Scientist: A histidine sits on one of the target's strands, with acidic side chains and a patch of isoleucines nearby. That is our site on a DUF4440 domain-containing protein from Adhaeribacter.

The target sequence: MKKIGVLCLFWLGFIGNGFAQTAEEKQVTAAVETFKNALITADKNLLESITADELSYGHSSGKVEDKAAFVNGVINDPIKFNLIDLQDQTIRMAGNTALVRHAFNAKITNNGTPGEIKIRNLLVWQKQKGQWKLLARQAFRVP

The starting 63-residue minibinder: QLSKEEAMKALARALGAPSRDDDDIYYIVKVPKDDGDDDDDDGPVVVMDKKQLREFLRKYAQQ

This is the structural model for those sequences.
């Protein structure tokens, strides 16, 4: 009983700002993984649950989709994502907003034909009712 | 097991399939060796964007 009380006090002293900030980044990282898995599975419920109703989803072409068009597009597009490798990921926290950047390297099939996509993303995440939702995405190519 | 012609037709169909991300796709193409042997699987693998694939298929069709 005495040992547990002392451990709790010291542990609480280290939990402060450091753990709170780390916990938020871990939540955003998990949300990014859910988004990745939603693309791979093309699961409608997962695509809808991880995105904000206000979603603005920009493609490298300049085309911008709202949530309904994005979800329908993933399900019906001839591209299937087989593997997505996210590299050089950075997370910048700004209150209830998180800015994520990464290299997005995917192995795909396009109407059954093997291919790959190599682009970069800016992802804007917003915490809505305790859950991180994708609010915006902009893809772009790098030379 | 696809013939050389069937593989090239599959690439042509993929190139013609509209996608929101058409310009981001790099195709992985097994180029047939130019020795007339259709069962030769040791030709090079070349990564091609949409423009390069279109040109490759055009040249192939002229053989």
């Amino acid at each position: 009983m005495k040992k547990i009380g002392v451990l709790c006090l010291f542990w609480l002293g280290f939990i402060g700002n450091g753990f709170a900030q780390t916990a938020e980044e871990k939540q955003v990282t998990a949300a990014v993984e859910t988004f990745k898995n939603a693309l791979i599975t093309a699961d409608k419920n997962l695509l809808e649950s991880i995105t904000a109703d206000e979603l603005s989803y920009g493609h490298s072409s300049g085309k911008v989709e709202d949530k309904a068009a994005f979800v329908n597009g993933v399900i019906n597009d001839p591209i299937k994502f087989n593997l997505i490798d996210l590299q050089d990921q950075t997370i910048r926290m700004a209150g209830n907003t998180a800015l994520v950047r990464h290299a997005f390297n995917a192995k795909i099939t396009n109407n059954g034909t093997p291919g790959e996509i190599k682009i970069r993303n800016l992802l804007v995440w917003q915490k809505q009712k305790g859950q991180w939702k994708l609010l915006a995405r902009q893809a772009f190519r790098v030379p | 097991q696809l013939s050389k012609e069937e593989a090239m037709k599959a690439l042509a169909r993929a190139l013609g399939a509209p996608s929101r991300d058409d310009d981001d796709i790099y195709y992985i193409v097994k180029v047939p060796k130019d020795d007339g042997d259709d069962d030769d699987d040791d030709g090079p693998v070349v990564v091609m964007d949409k423009k390069q694939l279109r040109e490759f298929l055009r040249k192939y069709a002229q053989q």

Colleague: The structures are all modeled, so every effect on binding is a prediction too. Each candidate is compared with the parent sequence, meaning the best design so far.

Scientist: Take binder changes L11→H and R20→H. L11, in the first helix, grazes the target's T113. R20, in a loop, lies against the target's H59 and G73 and forms salt bridges with E65 and D77.

Colleague: That candidate comes out behind in the prediction. H11 rests on T113, while H20 contacts the target's H59 and K63 and hydrogen-bonds to E65. Both salt bridges disappear, plausibly because histidine is shorter and mostly neutral, though either change could contribute.

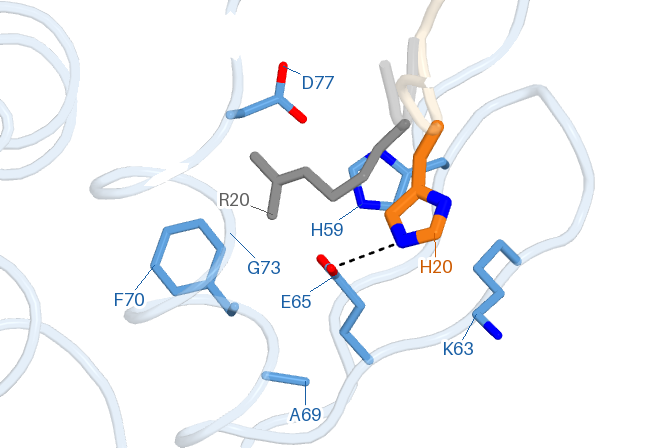
R20→H near target H59, E65 and D77, with the old side chain gray, the new one orange and the target blue. Each close-up shows one of several predicted models, with close polar atoms joined by dashes; the description keeps to bonds found in a majority of the models.

Scientist: What about S19→N, R20→Y and I25→W? In the binder loop, S19 hydrogen-bonds to target D77, R20 pairs with both acids, and I25 nestles against target I79, I108, N110 and I117.

Colleague: It is far less likely to bind, by the model, and has no reliable placement. Tyrosine lacks the charge and tryptophan may crowd the isoleucines, but the effects can't be separated.

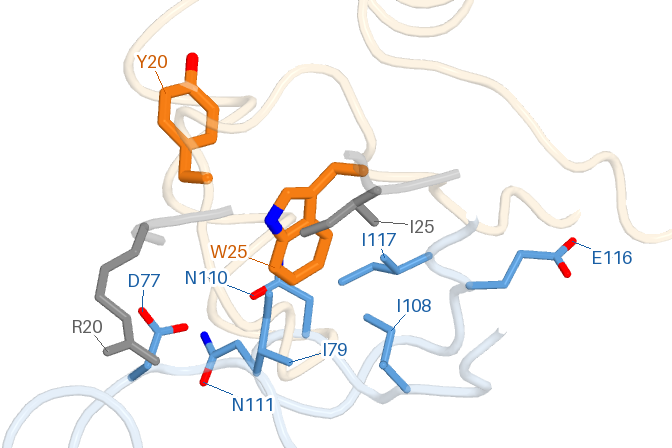
R20→Y and I25→W overlaid on the parent pose, near target D77, I79, I108 and I117.

Scientist: And L11→I, D24→F and Y26→A? L11 skims target T113. Loop residue D24 hydrogen-bonds to target S60 and forms a salt bridge with R141, while Y26, on a strand, pairs backbones with target E116.

Colleague: The prediction puts it far behind, with no trustworthy arrangement. Phenylalanine can't make either of D24's polar bonds, which may be part of the cost.

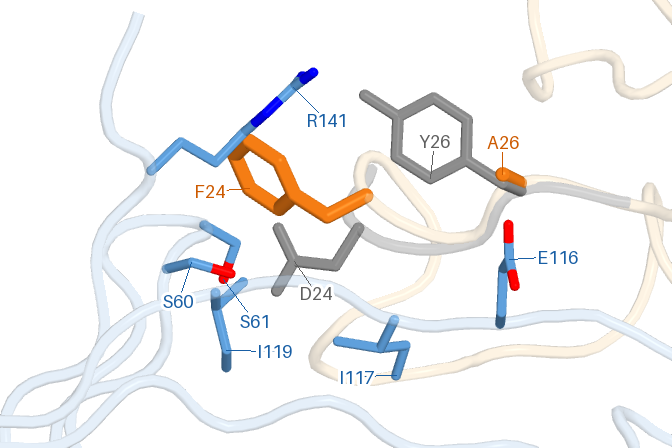
D24→F and Y26→A near target S60, E116 and R141.

Scientist: Consider A14→L, D24→Y and I25→H. Helical A14 touches target T113 and bonds to N110 through its backbone. D24 holds target S60 and R141, and I25 the isoleucine patch.

Colleague: By the model, binding is much less likely, and the docking is uncertain. I suspect the lost acid and a polar ring in a greasy patch, though leucine could also be too bulky.

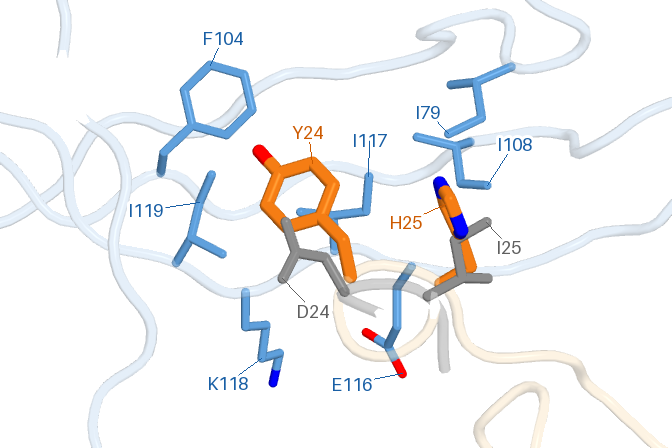
D24→Y and I25→H overlaid on the parent pose, near target I79, I108, I117 and I119.

Scientist: How about R20→H with Y26→K, at the residues that bridge the target's acids and pair with its E116?

Colleague: This one falls behind in the prediction. K26 keeps the backbone pairing, and H20 hydrogen-bonds to target K63, E65 and D77 but makes no salt bridge. Both candidates with H20 trail, suggesting that hydrogen bonds don't replace arginine's charge.

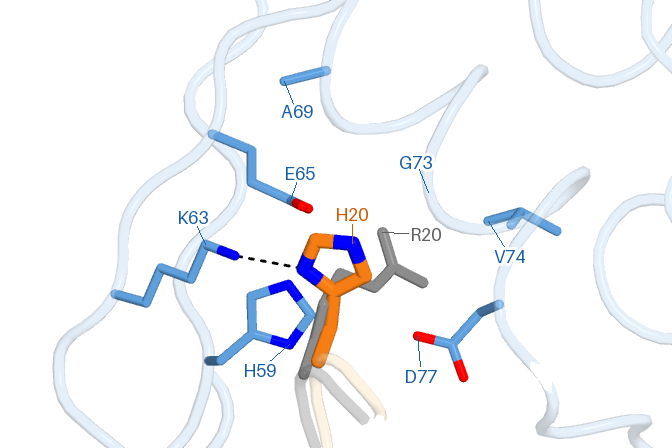
R20→H near target H59, K63, E65 and D77.

Scientist: Then S19→Y and R20→L? Both original residues bond to target D77, and S19 also lies against P78 and I79.

Colleague: It lands far behind in the prediction, without a dependable binding position. Losing both side chains that engage D77 may unmoor the loop.

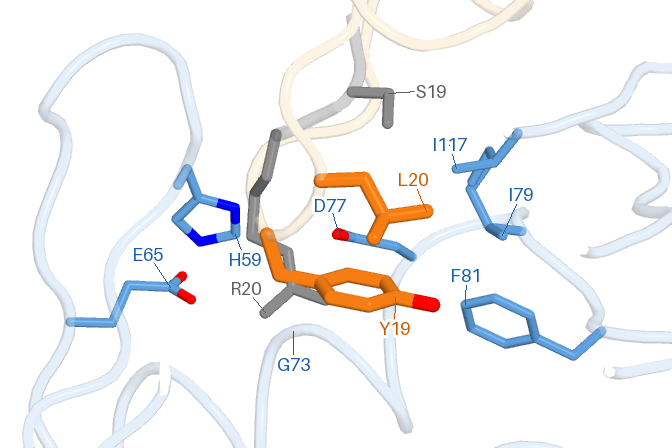
S19→Y and R20→L near target H59, E65, D77 and I79.

Scientist: Suppose we take S19→E, R20→I and I25→T, replacing D77's two partners and the residue on the target's isoleucines.

Colleague: That is much less likely to bind, by the model, which finds no convincing fit. A negative charge replacing a positive one near target D77 could repel it, and threonine offers less greasy surface.

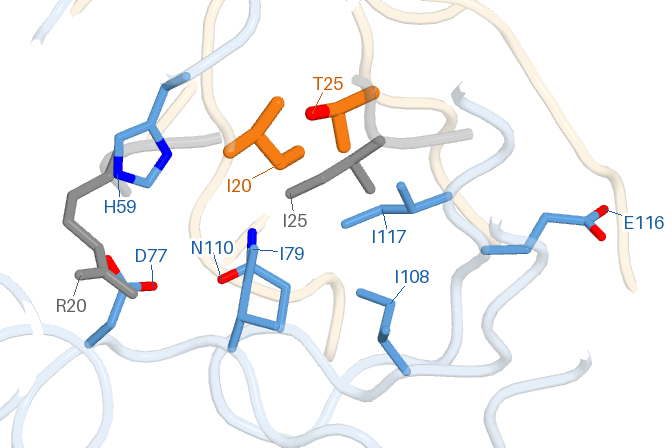
R20→I and I25→T overlaid on the parent pose, near target D77, I79, I108 and I117.

Scientist: What of A12→L and I28→D? Helical A12 has no lasting target contact, and I28, on the strand, just brushes target P114 and E116.

Colleague: The prediction is about level, so the parent sequence stays. L12 makes no stable contact either. D28 puts a like charge near E116, apparently tolerated at this edge.

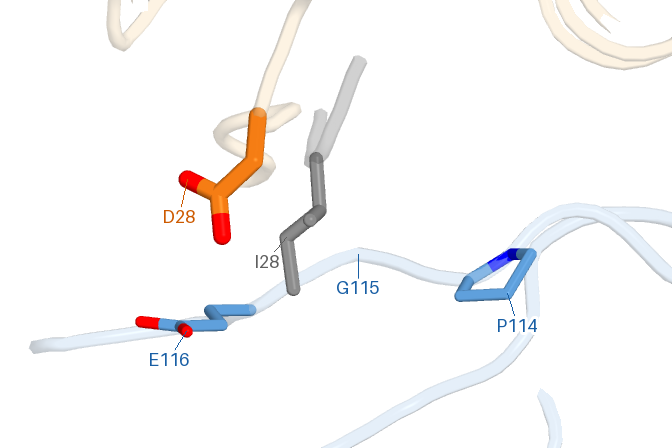
I28→D near target P114, G115 and E116.

Scientist: And A17→S with Y26→E? Loop residue A17 sits against target P78 and N111, and Y26 pairs backbones with E116.

Colleague: It comes out ahead in the prediction, and both changes enter the parent sequence. S17 keeps alanine's contacts and adds a hydrogen bond to N111. E26 preserves the pairing, although its charge sits near E116's. The small hydroxyl is the likelier benefit, but neither change appears alone.

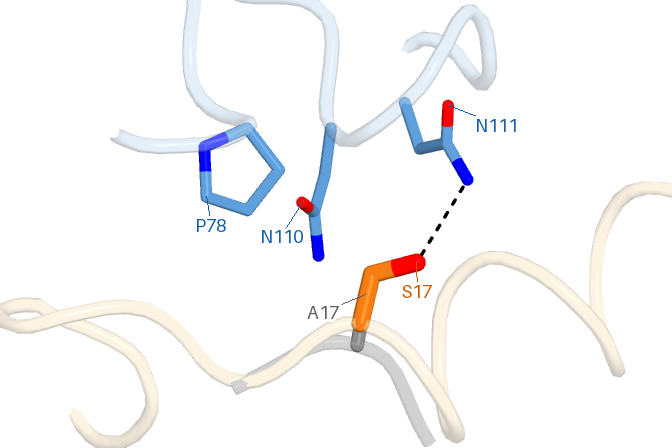
A17→S near target P78, N110 and N111.

Scientist: From there, D24→N and E26→P? D24 bonds to target S60 and R141, and E26 to the backbone of E116.

Colleague: Far less likely to bind, by the model, with no credible complex. Asparagine removes the charge facing R141, and proline lacks the backbone NH used in strand pairing. Either could be responsible.

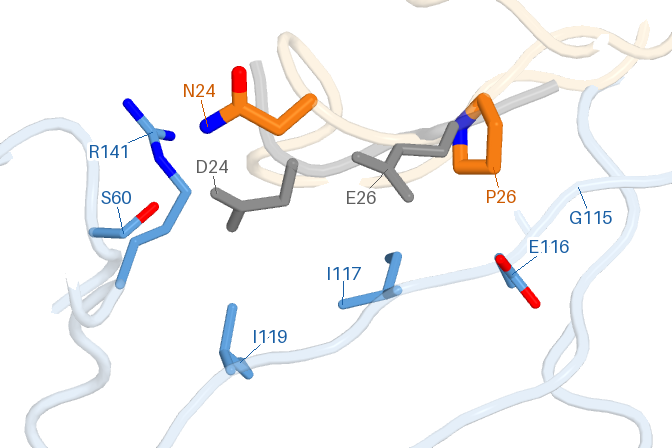
D24→N and E26→P overlaid on the parent pose, near target S60, E116 and R141.

Scientist: What happens with L11→T, R20→Y and I25→L? L11 now rests on target T113, R20 still bridges E65 and D77, and I25 meets the isoleucines.

Colleague: The candidate drops far behind in the prediction, its position unresolved. Leucine is a mild substitution, so the missing arginine is my main suspect, though that is inference.

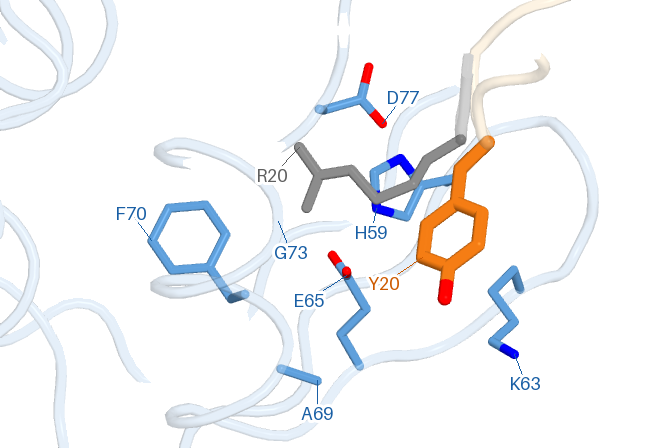
R20→Y near target H59, E65, G73 and D77.

Scientist: Now R13→K, D21→Y and I25→V. Helical R13 hardly reaches target N111, loop residue D21 hydrogen-bonds to H59, and I25 touches I79, I108, N110 and I117.

Colleague: This is more likely to bind, by the model, and all three are carried forward. Y21 spreads across target H59, D77, I79, F81 and I117. V25 keeps the isoleucines while giving up N110, and K13 settles against N111. Binder R20 also gains a bond to target G73's backbone, and I28 one to P114's. An aromatic ring covering largely nonpolar surface probably helps, though the credit can't be divided.

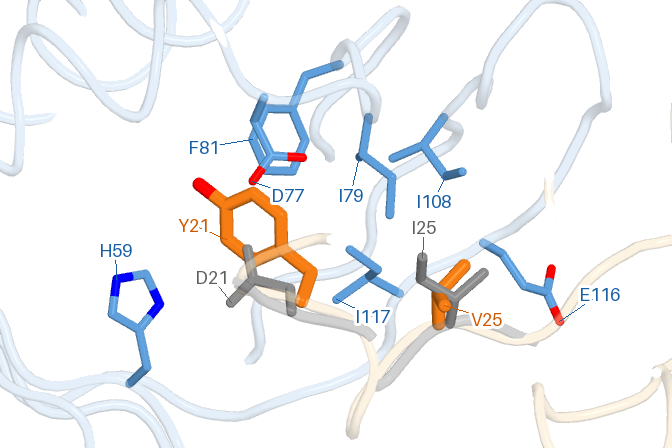
D21→Y and I25→V near target H59, I79, F81, I108 and I117.

Scientist: Take S17→M and R20→S. S17 touches target P78 and bonds to N111, while R20 ties together E65, G73 and D77.

Colleague: In the prediction it is far behind. M17 retains only P78, and S20 only H59. Methionine has no hydroxyl, and serine is short and uncharged, which probably explains the vanished polar bonds.

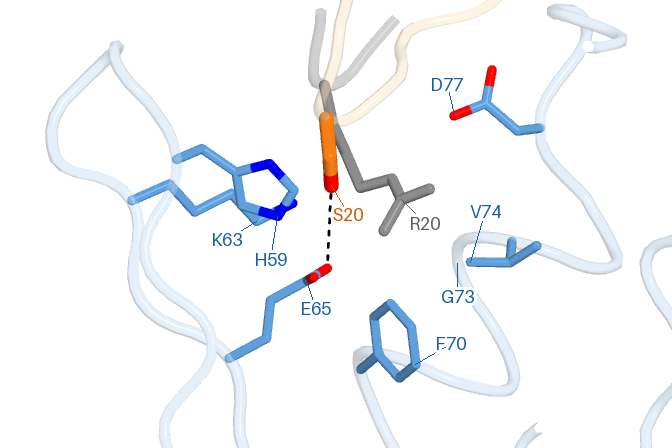
R20→S near target H59, E65, G73 and D77.

Scientist: And D34→E with D41→P, at binder loop positions without sustained target contact?

Colleague: Its predicted standing is essentially unchanged, and neither is kept. The new residues don't engage the target either, presumably why they matter little.

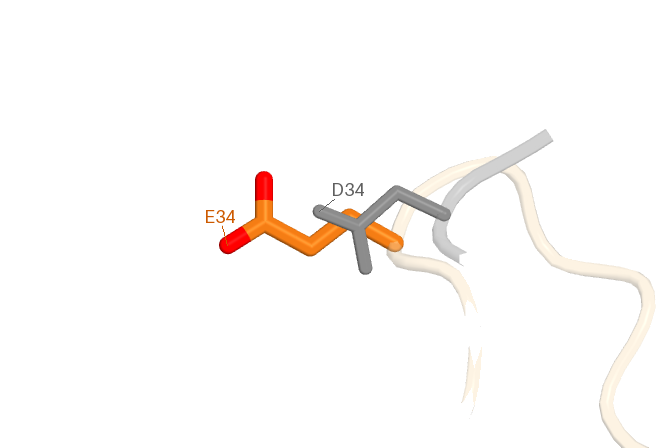
D34→E, with no target residue close enough to draw.

Scientist: What about A7→N and L15→A? Both lie in the binder's first helix, with no regular hold on the target.

Colleague: The prediction puts this ahead, and both join the parent sequence. Neither new residue makes a lasting contact. Elsewhere, binder I28 settles onto target E116, E26 no longer brings its charge close to it, and A14 loses its bond to N110. The binder may shift subtly, but the contacts don't clearly explain the gain.

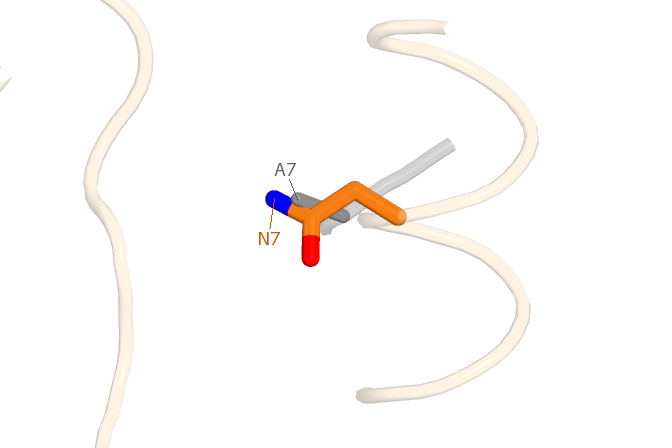
A7→N, with no target residue close enough to draw.

Scientist: And P18→K with V45→L? Loop residue P18 grazes target P78, and V45, on the second strand, has no consistent contact.

Colleague: It is about as likely to bind, by the model, so the parent sequence stands. K18 also only grazes P78, and L45 adds no contact. Binder S17 swaps its hydrogen bond from target N111 to N110, seemingly an even trade.

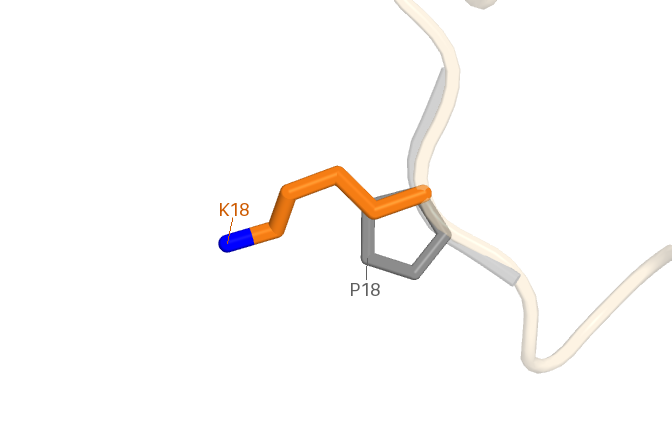
P18→K, with no target residue close enough to draw.

Scientist: Which design is best overall?

Colleague: The one carrying A7→N, R13→K, L15→A, A17→S, D21→Y, I25→V and Y26→E. It comes out far ahead of the start in the prediction, with a confidently modeled interface.

Its sequence: QLSKEENMKALAKAAGSPSRYDDDVEYIVKVPKDDGDDDDDDGPVVVMDKKQLREFLRKYAQQ

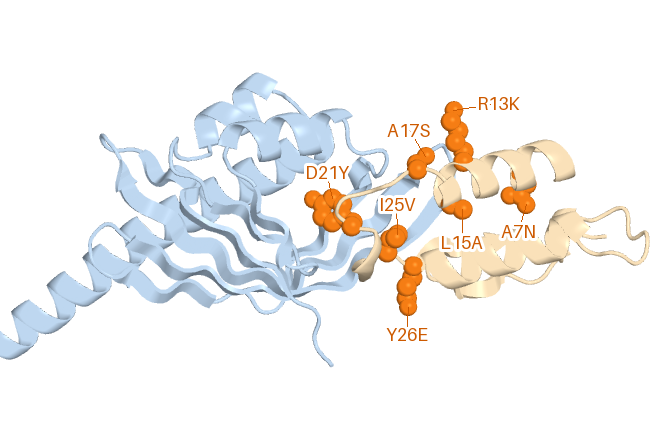
The final complex, with the target pale blue, the binder pale orange and side chains that differ from the start as orange spheres.

Scientist: So what does this target want from a binder?

Colleague: The predictions favor arginine at binder position 20 for target E65 and D77, flanked by serine at 19 and tyrosine at 21, whose ring lies across H59, I79, F81 and I117. They favor aspartate at 24 beside target S60 and R141, and a compact, branched hydrophobic residue at 25 for the isoleucine patch. Serine at 17 suits target N111, while the backbones of 26 and 28 pair with target E116 and P114.

They argue against replacing binder S19, R20 or D24, putting bulky or polar residues at 25, or placing proline at 26. Those changes all came in combinations, so each warning is an inference, best supported for R20.